Mutating a minibinder against a thioredoxin domain-containing protein

The target was a thioredoxin domain-containing protein from Betaproteobacteria, and the sequence used may represent just one domain of it.

Target sequence: MLRIYQILVCCLLSLVLDSGLQAAEQNLSSSFKPESFQAFIDQKTPSMIVFSASYCAHCPAVVRSLAKQSRRMAKPPRLIVVMADELPSQADKNRIYNDVDRLMVFEGSEMAIRHAVNPTWRGLTPFVVLVGKDGRASYFNGQPPGPDLQAWLSQQAP

Starting minibinder, 90 residues: GKYYVDSSTVSNDDYKIKIPRDPNKKKSPEQQEKILPVYDKKTGNYFAARYDTDEELEDMLRDFGIKFKRVEYTDKDGRKMVRYENAEGQ

In silico complex, binder last:
């Protein structure tokens, strides 16, 4: 009687745990929705988020600069690029965004997404958001100044 | 009547903005997309934004603090043109 109950309880717990793990592993969508920004904040994982667009000629250089400056850390922050209009082709992903940890594109209302990220953002790209391990966001119009980026990177170290 | 926007450059102490020329003929929606390049003189950063109408363009110029005037003229082919110039004293 007790052995059968213990086996049944262990099987039920295993099924629940497996379902939860499978749902978490399936959750790496390329869609950036209005609620996506708060989800990144809530993860409290050091992240550099660059909002870009296919028509943003200078966005690739900012992405490469952030990648280069952060790779000196033992544990670099995530580099996330969010396209306002469309995902790049696979060739452009490989050539331009090959150092990016996550590449996403807007899904839904652009106005709602911009408002959720920062109500004062006018939609100019590149727009850079540094999300710290404490969940605090720092916002930059374009390339963050070197001292600001270095100070922020130092704060994200373990 | 309709006016065609000629390529224009407007600026203030903080920004330099190059307004693109309207295309001579209608193109696909993707080819008709208007992109406004903005140069931030103080940081050296370049930006891009999309606009759809002349009203949106002018609102963006005002948001950047650009004092501009709209100059209407007729080109050599008889087309009604407009360009944006810095207001007097720029």
């Amino acid at each position: 009687m007790l052995r059968i109950y213990q086996i049944l309880v262990c099987c039920l717990l295993s099924l629940v745990l497996d379902s939860g793990l499978q749902a978490a592993e399936q959750n790496l969508s390329s869609s950036f929705k209005p609620e996506s920004f708060q989800a990144f904040i809530d993860q409290k994982t050091p992240s550099m988020i660059v909002f870009s667009a296919s028509y943003c000629a200078h966005c690739p250089a900012v992405v490469r600069s952030l990648a280069k400056q952060s790779r000196r850390m033992a544990k670099p922050p995530r580099l996330i690029v969010v396209m306002a209009d469309e995902l790049p082709s696979q060739a452009d992903k490989n050539r331009i965004y090959n150092d990016v940890d996550r590449l996403m594109v807007f899904e839904g209302s652009e106005m709602a997404i911009r408002h959720a990220v920062n109500p004062t953002w006018r939609g100019l790209t590149p727009f850079v958001v540094l999300v710290g391990k404490d969940g605090r966001a720092s916002y930059f119009n374009g390339q963050p100044p070197g001292p600001d980026l270095q100070a922020w990177l130092s704060q994200q170290a373990p | 009547g309709k006016y065609y926007v000629d390529s224009s450059t407007v600026s203030n102490d903080d920004y330099k903005i190059k307004i693109p020329r309207d295309p001579n003929k209608k193109k696909s929606p993707e080819q008709q997309e208007k992109i406004l390049p903005v140069y931030d003189k103080k940081t050296g950063n370049y930006f891009a934004a999309r606009y759809d109408t002349d009203e949106e363009l002018e609102d963006m110029l005002r948001d950047f603090g650009i004092k501009f005037k709209r100059v209407e003229y007729t080109d050599k082919d008889g087309r009604k043109m407009v360009r944006y110039e810095n207001a007097e004293g720029q």

The site consisted mostly of target loops, including Y55, the stretch from R122 to P126, and G142, together with H58 in a helix and N141 in a strand. The binder met it with its third and fourth strands and its first helix. All structures and outcomes here came from computational prediction, with nothing measured in an assay. Each round introduced a mutation into the template, meaning the best design so far.

Round 1. The complex between the target and the Y46E variant was predicted to hold together more tightly than the starting one. Binder Y46, on the fourth strand, had rested against target H58, and glutamate kept that contact. An acidic side chain may suit a histidine neighbor, which can donate a hydrogen bond or carry a positive charge, although neither a hydrogen bond nor a salt bridge appeared. Y46E entered the template.

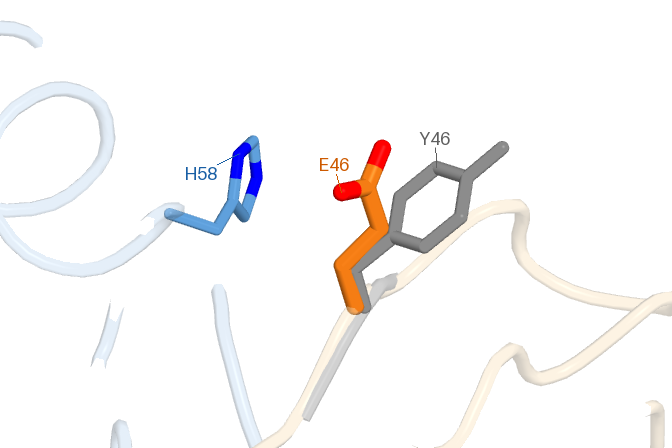
Y46E beside target H58, with the old side chain in gray, the new one in orange and target residues in blue. Only one of the repeated predictions is pictured each time, with dashes for its possible hydrogen bonds; the text follows the consensus of the predictions, so the two can differ.

Round 2. With D63Y, the binder was predicted to grip the target less well. D63, in the first helix, had lain against target R122 and formed a salt bridge with it. Tyrosine still touched the arginine but could not pair with its charge, which probably explained the setback. Binder F47 also lost contact with target T125. The template kept D63.

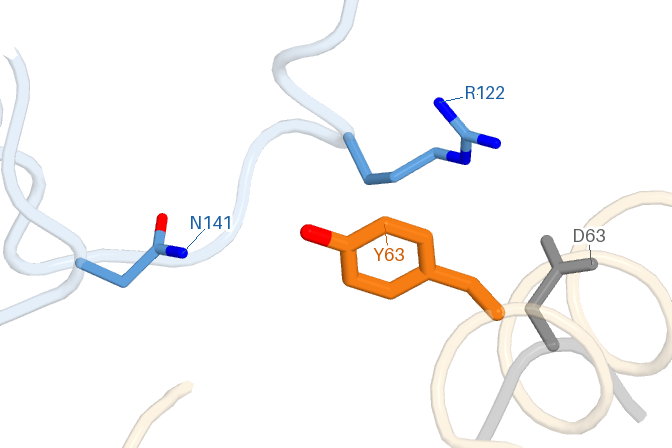
D63Y with target R122 and N141.

Round 3. The binder carrying I35S underperformed the template in predicted binding. I35, on the third strand, had leaned on target Y55. Serine still reached that residue, but a small polar side chain offers an aromatic ring much less nonpolar surface, a likely cost. Elsewhere, binder A49 lost its contact with target L124. The mutation was dropped.

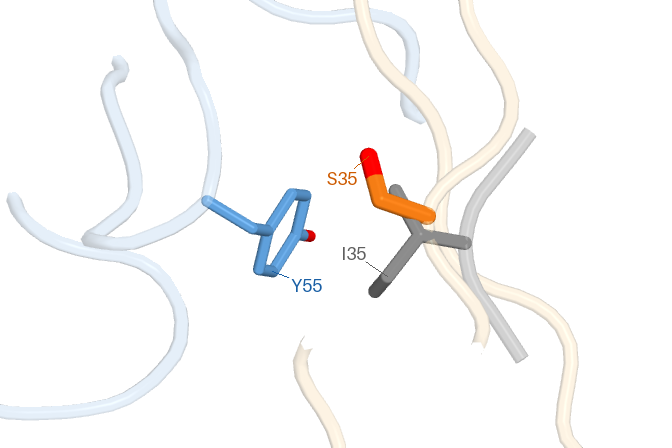
I35S with target Y55.

Round 4. Once the binder acquired F47V, the complex was expected to be far less stable. F47, on the fourth strand, had nestled against target L124, T125, P126, N141 and G142, bridging separate segments of the chain. With valine, the binder could no longer be placed on the target with confidence, so no new contacts could be described. The short, branched side chain presumably could not fill the space occupied by the ring. F47 stayed.

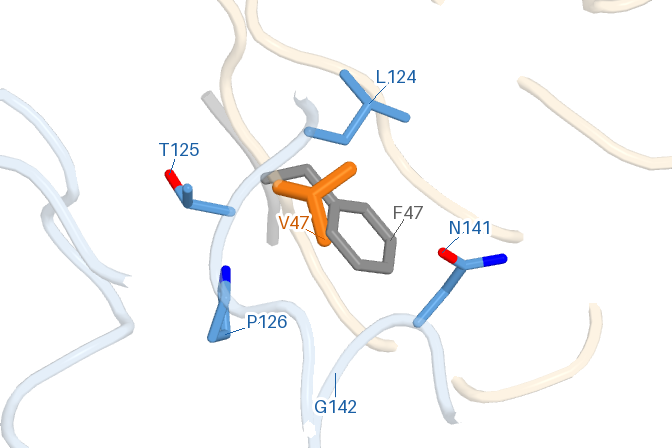
F47V with target L124, T125, P126, N141 and G142.

Round 5. The P37R variant formed a tighter predicted complex than the template did. Proline at this third-strand position had made no consistent contact with the target, whereas arginine donated a hydrogen bond to the backbone of target Y55. Its length and polar tip apparently put an idle position to work, and removing a proline may also have suited the strand. P37R joined Y46E in the template.

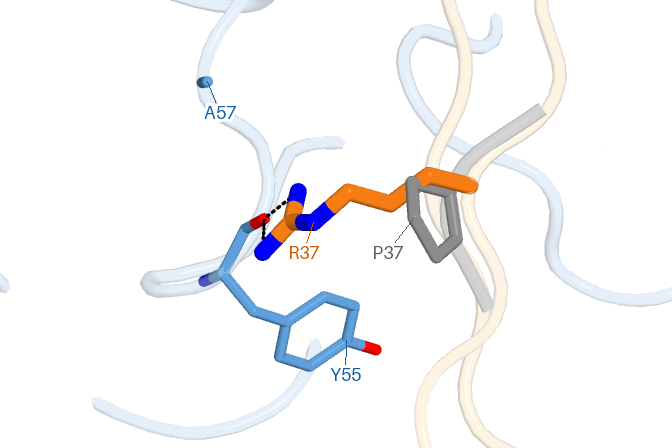
P37R with target Y55 and A57.

Round 6. With A48M, the binder's modelled grip on the target weakened. A48, on the fourth strand, had touched target Y55 while hydrogen bonding to T125, including backbone to backbone. Methionine preserved all this and also reached target C56, while binder V38 gained a contact with target L124. However, the hydrogen bond from binder R37 to the Y55 backbone disappeared. The extra bulk may have shifted the fit around that loop, costing more than the added contacts returned. Alanine was retained.

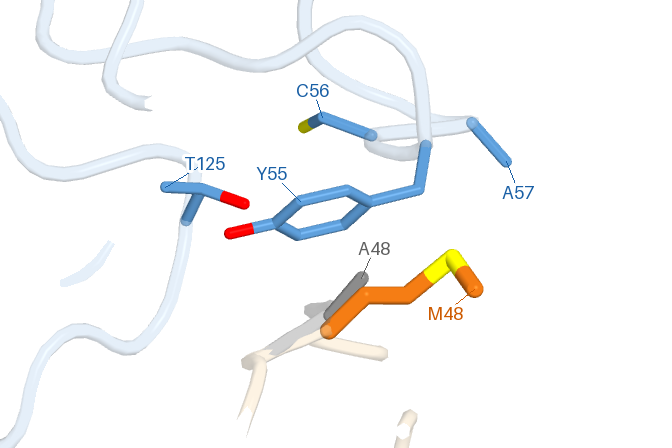
A48M with target Y55, C56, A57 and T125.

Round 7. Carrying A49S, the binder fell short of the template in computed binding. A49, also on the fourth strand, had sat against target L124. Serine kept that contact and added a hydrogen bond to the backbone of target G123, so the contacts alone did not explain the decline. One possibility is that taking a hydroxyl out of water and placing it beside a leucine cost more than the bond repaid. The template was unchanged.

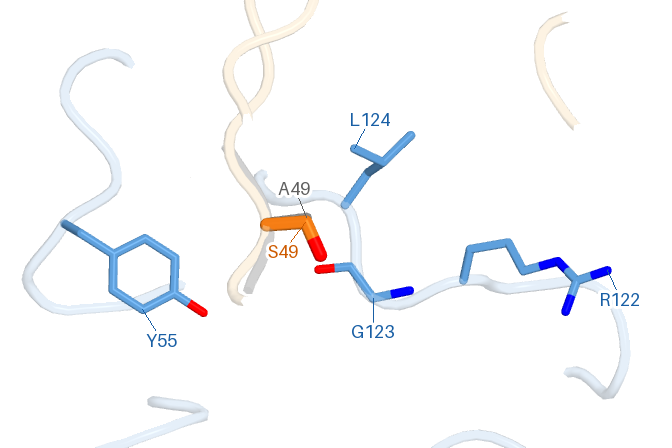
A49S with target Y55, R122, G123 and L124.

Round 8. After the binder acquired R50K, the complex was expected to be about as stable as before. R50, farther along the fourth strand, had lain against target Y55, and lysine did likewise. Both offer a long, flexible chain ending in a positive charge, which suggested that arginine's particular head group was dispensable. With no clear gain, the template kept R50.

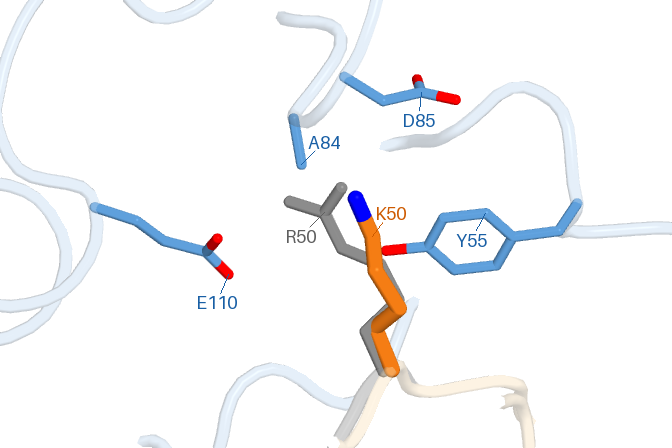
R50K with target Y55, A84, D85 and E110.

Round 9. The complex with the R50Y variant was predicted to be looser than that with the template. Where arginine had rested on target Y55, tyrosine only grazed it. Binder D63 gained some contact with target R122, but this evidently did not compensate. The rigid ring may have fitted less easily than a flexible chain, and it also lacked the positive charge. R50Y was set aside.

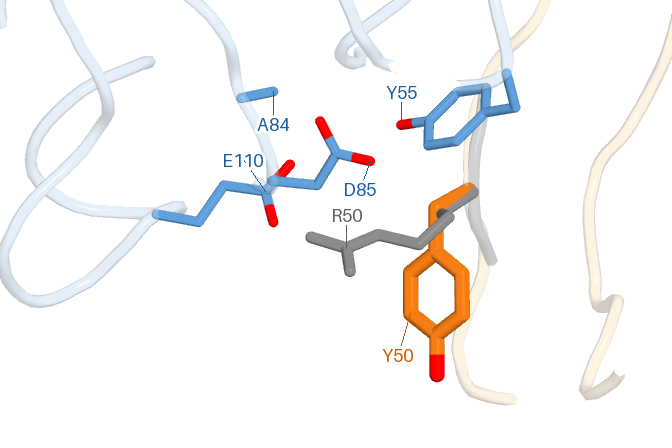
R50Y with target Y55, A84, D85 and E110.

Round 10. With A49L, the binder was computed to hold the target less firmly. Leucine kept alanine's contact with target L124 and extended to G123, and binder A48 newly touched target C56. More contact again failed to help. Since both polar serine and nonpolar leucine had fared worse, the simplest inference was a snug spot best suited to alanine's methyl group. A49 remained.

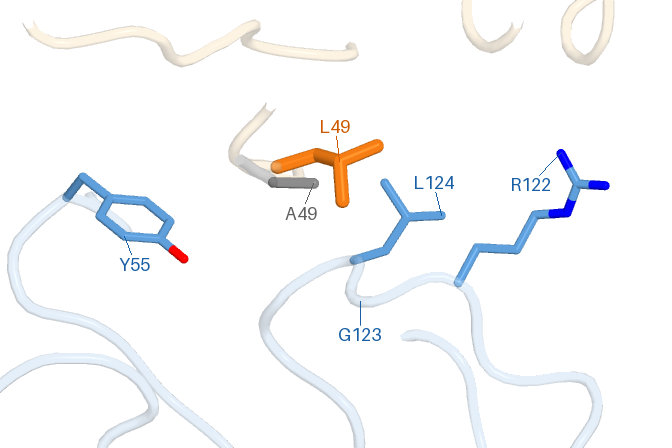
A49L with target Y55, R122, G123 and L124.

Round 11. The binder bearing R50E trailed the template in predicted binding. Glutamate lay against target Y55 just as arginine had, so a missing contact was not the explanation. Charge fitted the whole series better: lysine was tolerated, while neutral tyrosine and acidic glutamate were not. The target's acidic D85 and E110 in the vicinity could account for this preference, though no salt bridge to either appeared. Arginine was kept.

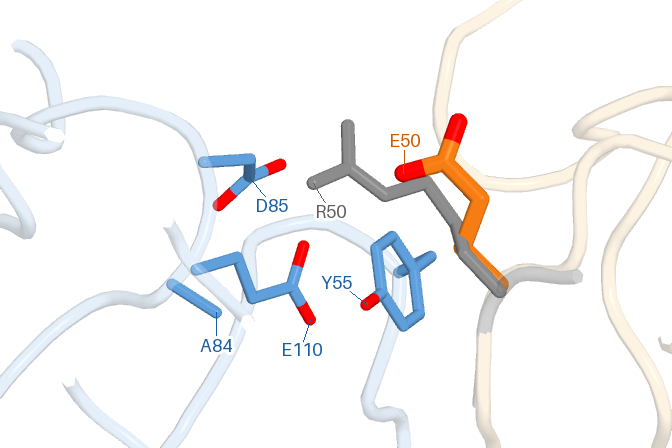
R50E with target Y55, A84, D85 and E110.

Round 12. When the binder took on F64I, the expected stability of the complex stayed about the same. F64, in the first helix, had pressed against target L124, whereas isoleucine made no lasting contact with the target. Meanwhile, binder F47 picked up contact with target P126, and binder E56 formed a salt bridge with target R114. Either these gains offset the loss or the ring had contributed little. The template retained F64.

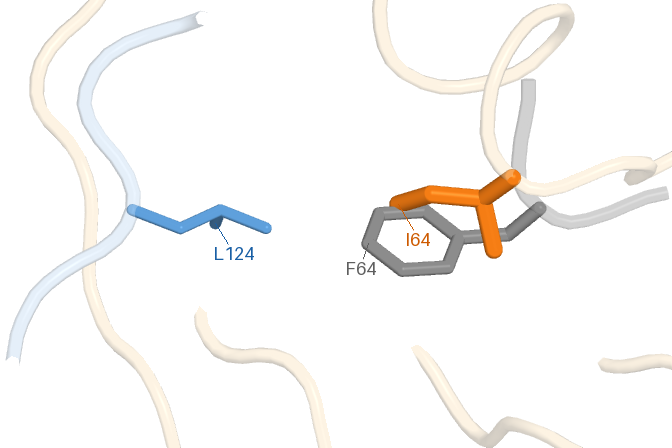
F64I with target L124.

Round 13. The complex between the target and the N45Q variant was modelled as tighter than the template's. N45, on the fourth strand, had only brushed target N141 and Q143. Glutamine settled against G142 and Q143 and hydrogen bonded to the Q143 backbone, while binder F47 gained contact with target P126. An extra methylene probably gave the same amide chemistry the reach it needed to engage this loop. N45Q was carried forward with Y46E and P37R.

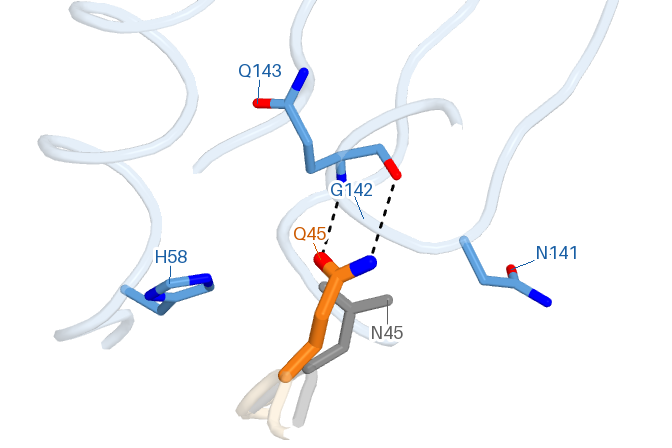
N45Q with target H58, N141, G142 and Q143.

Round 14. With A48T, the binder's predicted hold on the target loosened. Threonine maintained alanine's contact with target Y55 and its hydrogen bonding to T125, but binder R37 lost its hydrogen bond to the Y55 backbone. Methionine had done the same, suggesting that added bulk here, whether polar or nonpolar, disturbed the neighboring interaction. The template kept A48.

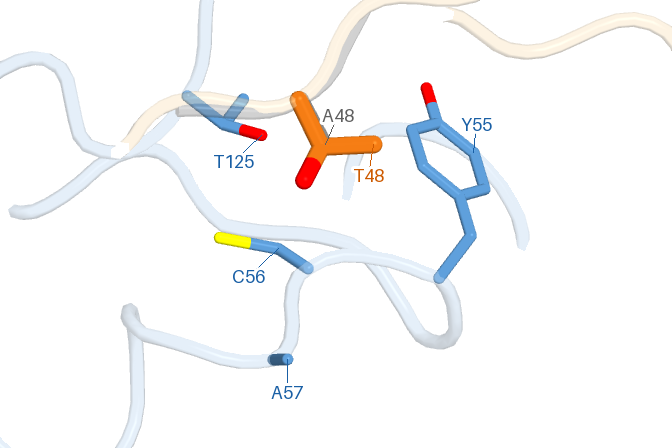
A48T with target Y55, C56, A57 and T125.

Round 15. The binder carrying I35M did less well than the template in modelled binding. Methionine touched target Y55 as isoleucine had, yet the hydrogen bond from binder R37 to that residue's backbone was lost. Taken with the serine result, this suggested that nonpolar character was not enough, and that isoleucine's compact, branched shape helped seat the binder against Y55. The mutation was not kept.

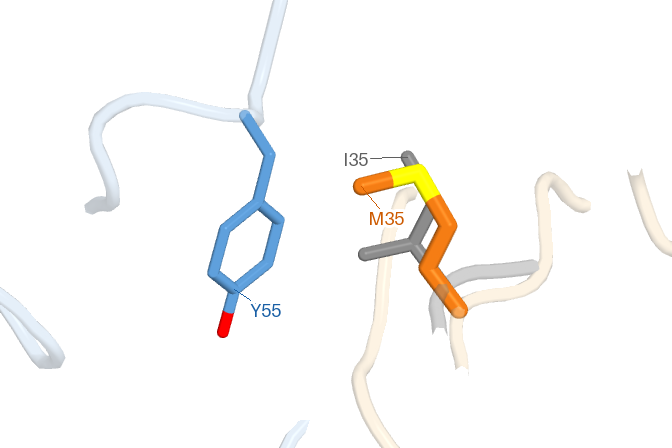
I35M with target Y55.

The best design overall was the template from round 13, combining P37R, N45Q and Y46E. It was predicted to bind far better than the starting design, with a confidently modelled interface.

Final sequence: GKYYVDSSTVSNDDYKIKIPRDPNKKKSPEQQEKILRVYDKKTGQEFAARYDTDEELEDMLRDFGIKFKRVEYTDKDGRKMVRYENAEGQ

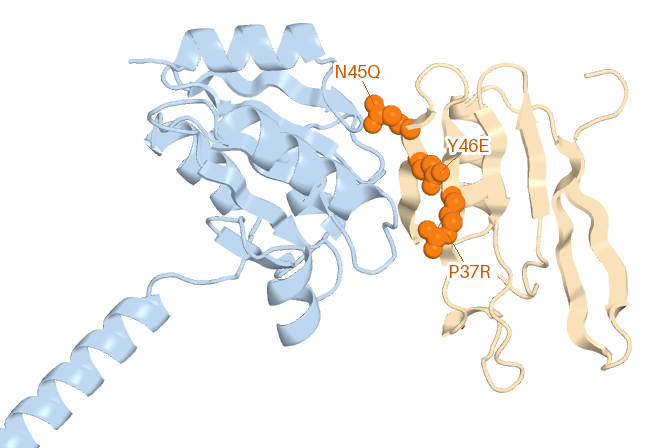
The whole final complex, with the target in pale blue, the binder in pale orange and the side chains that differ from the start as orange spheres.

The predictions favored an interface built around the binder's fourth strand, with its backbone bonded to target T125 and the large aromatic F47 spanning target L124 to P126, N141 and G142. Beside that anchor, they preferred small alanines at binder positions 48 and 49. Around target Y55, they favored branched, nonpolar I35, a long hydrogen bond donor such as R37, and arginine or lysine at position 50. Binder Q45 suited the target's Q143 backbone, E46 suited H58, and acidic D63 suited R122, which binder M60 also touched. Position 64 accepted either phenylalanine or isoleucine.

The predictions argued most strongly against shrinking F47. They also disfavored enlarging A48 or A49, swapping I35 for serine or methionine, and removing the charge at position 50 or 63. Added contacts did not guarantee better predicted binding, particularly when an existing hydrogen bond was given up in exchange.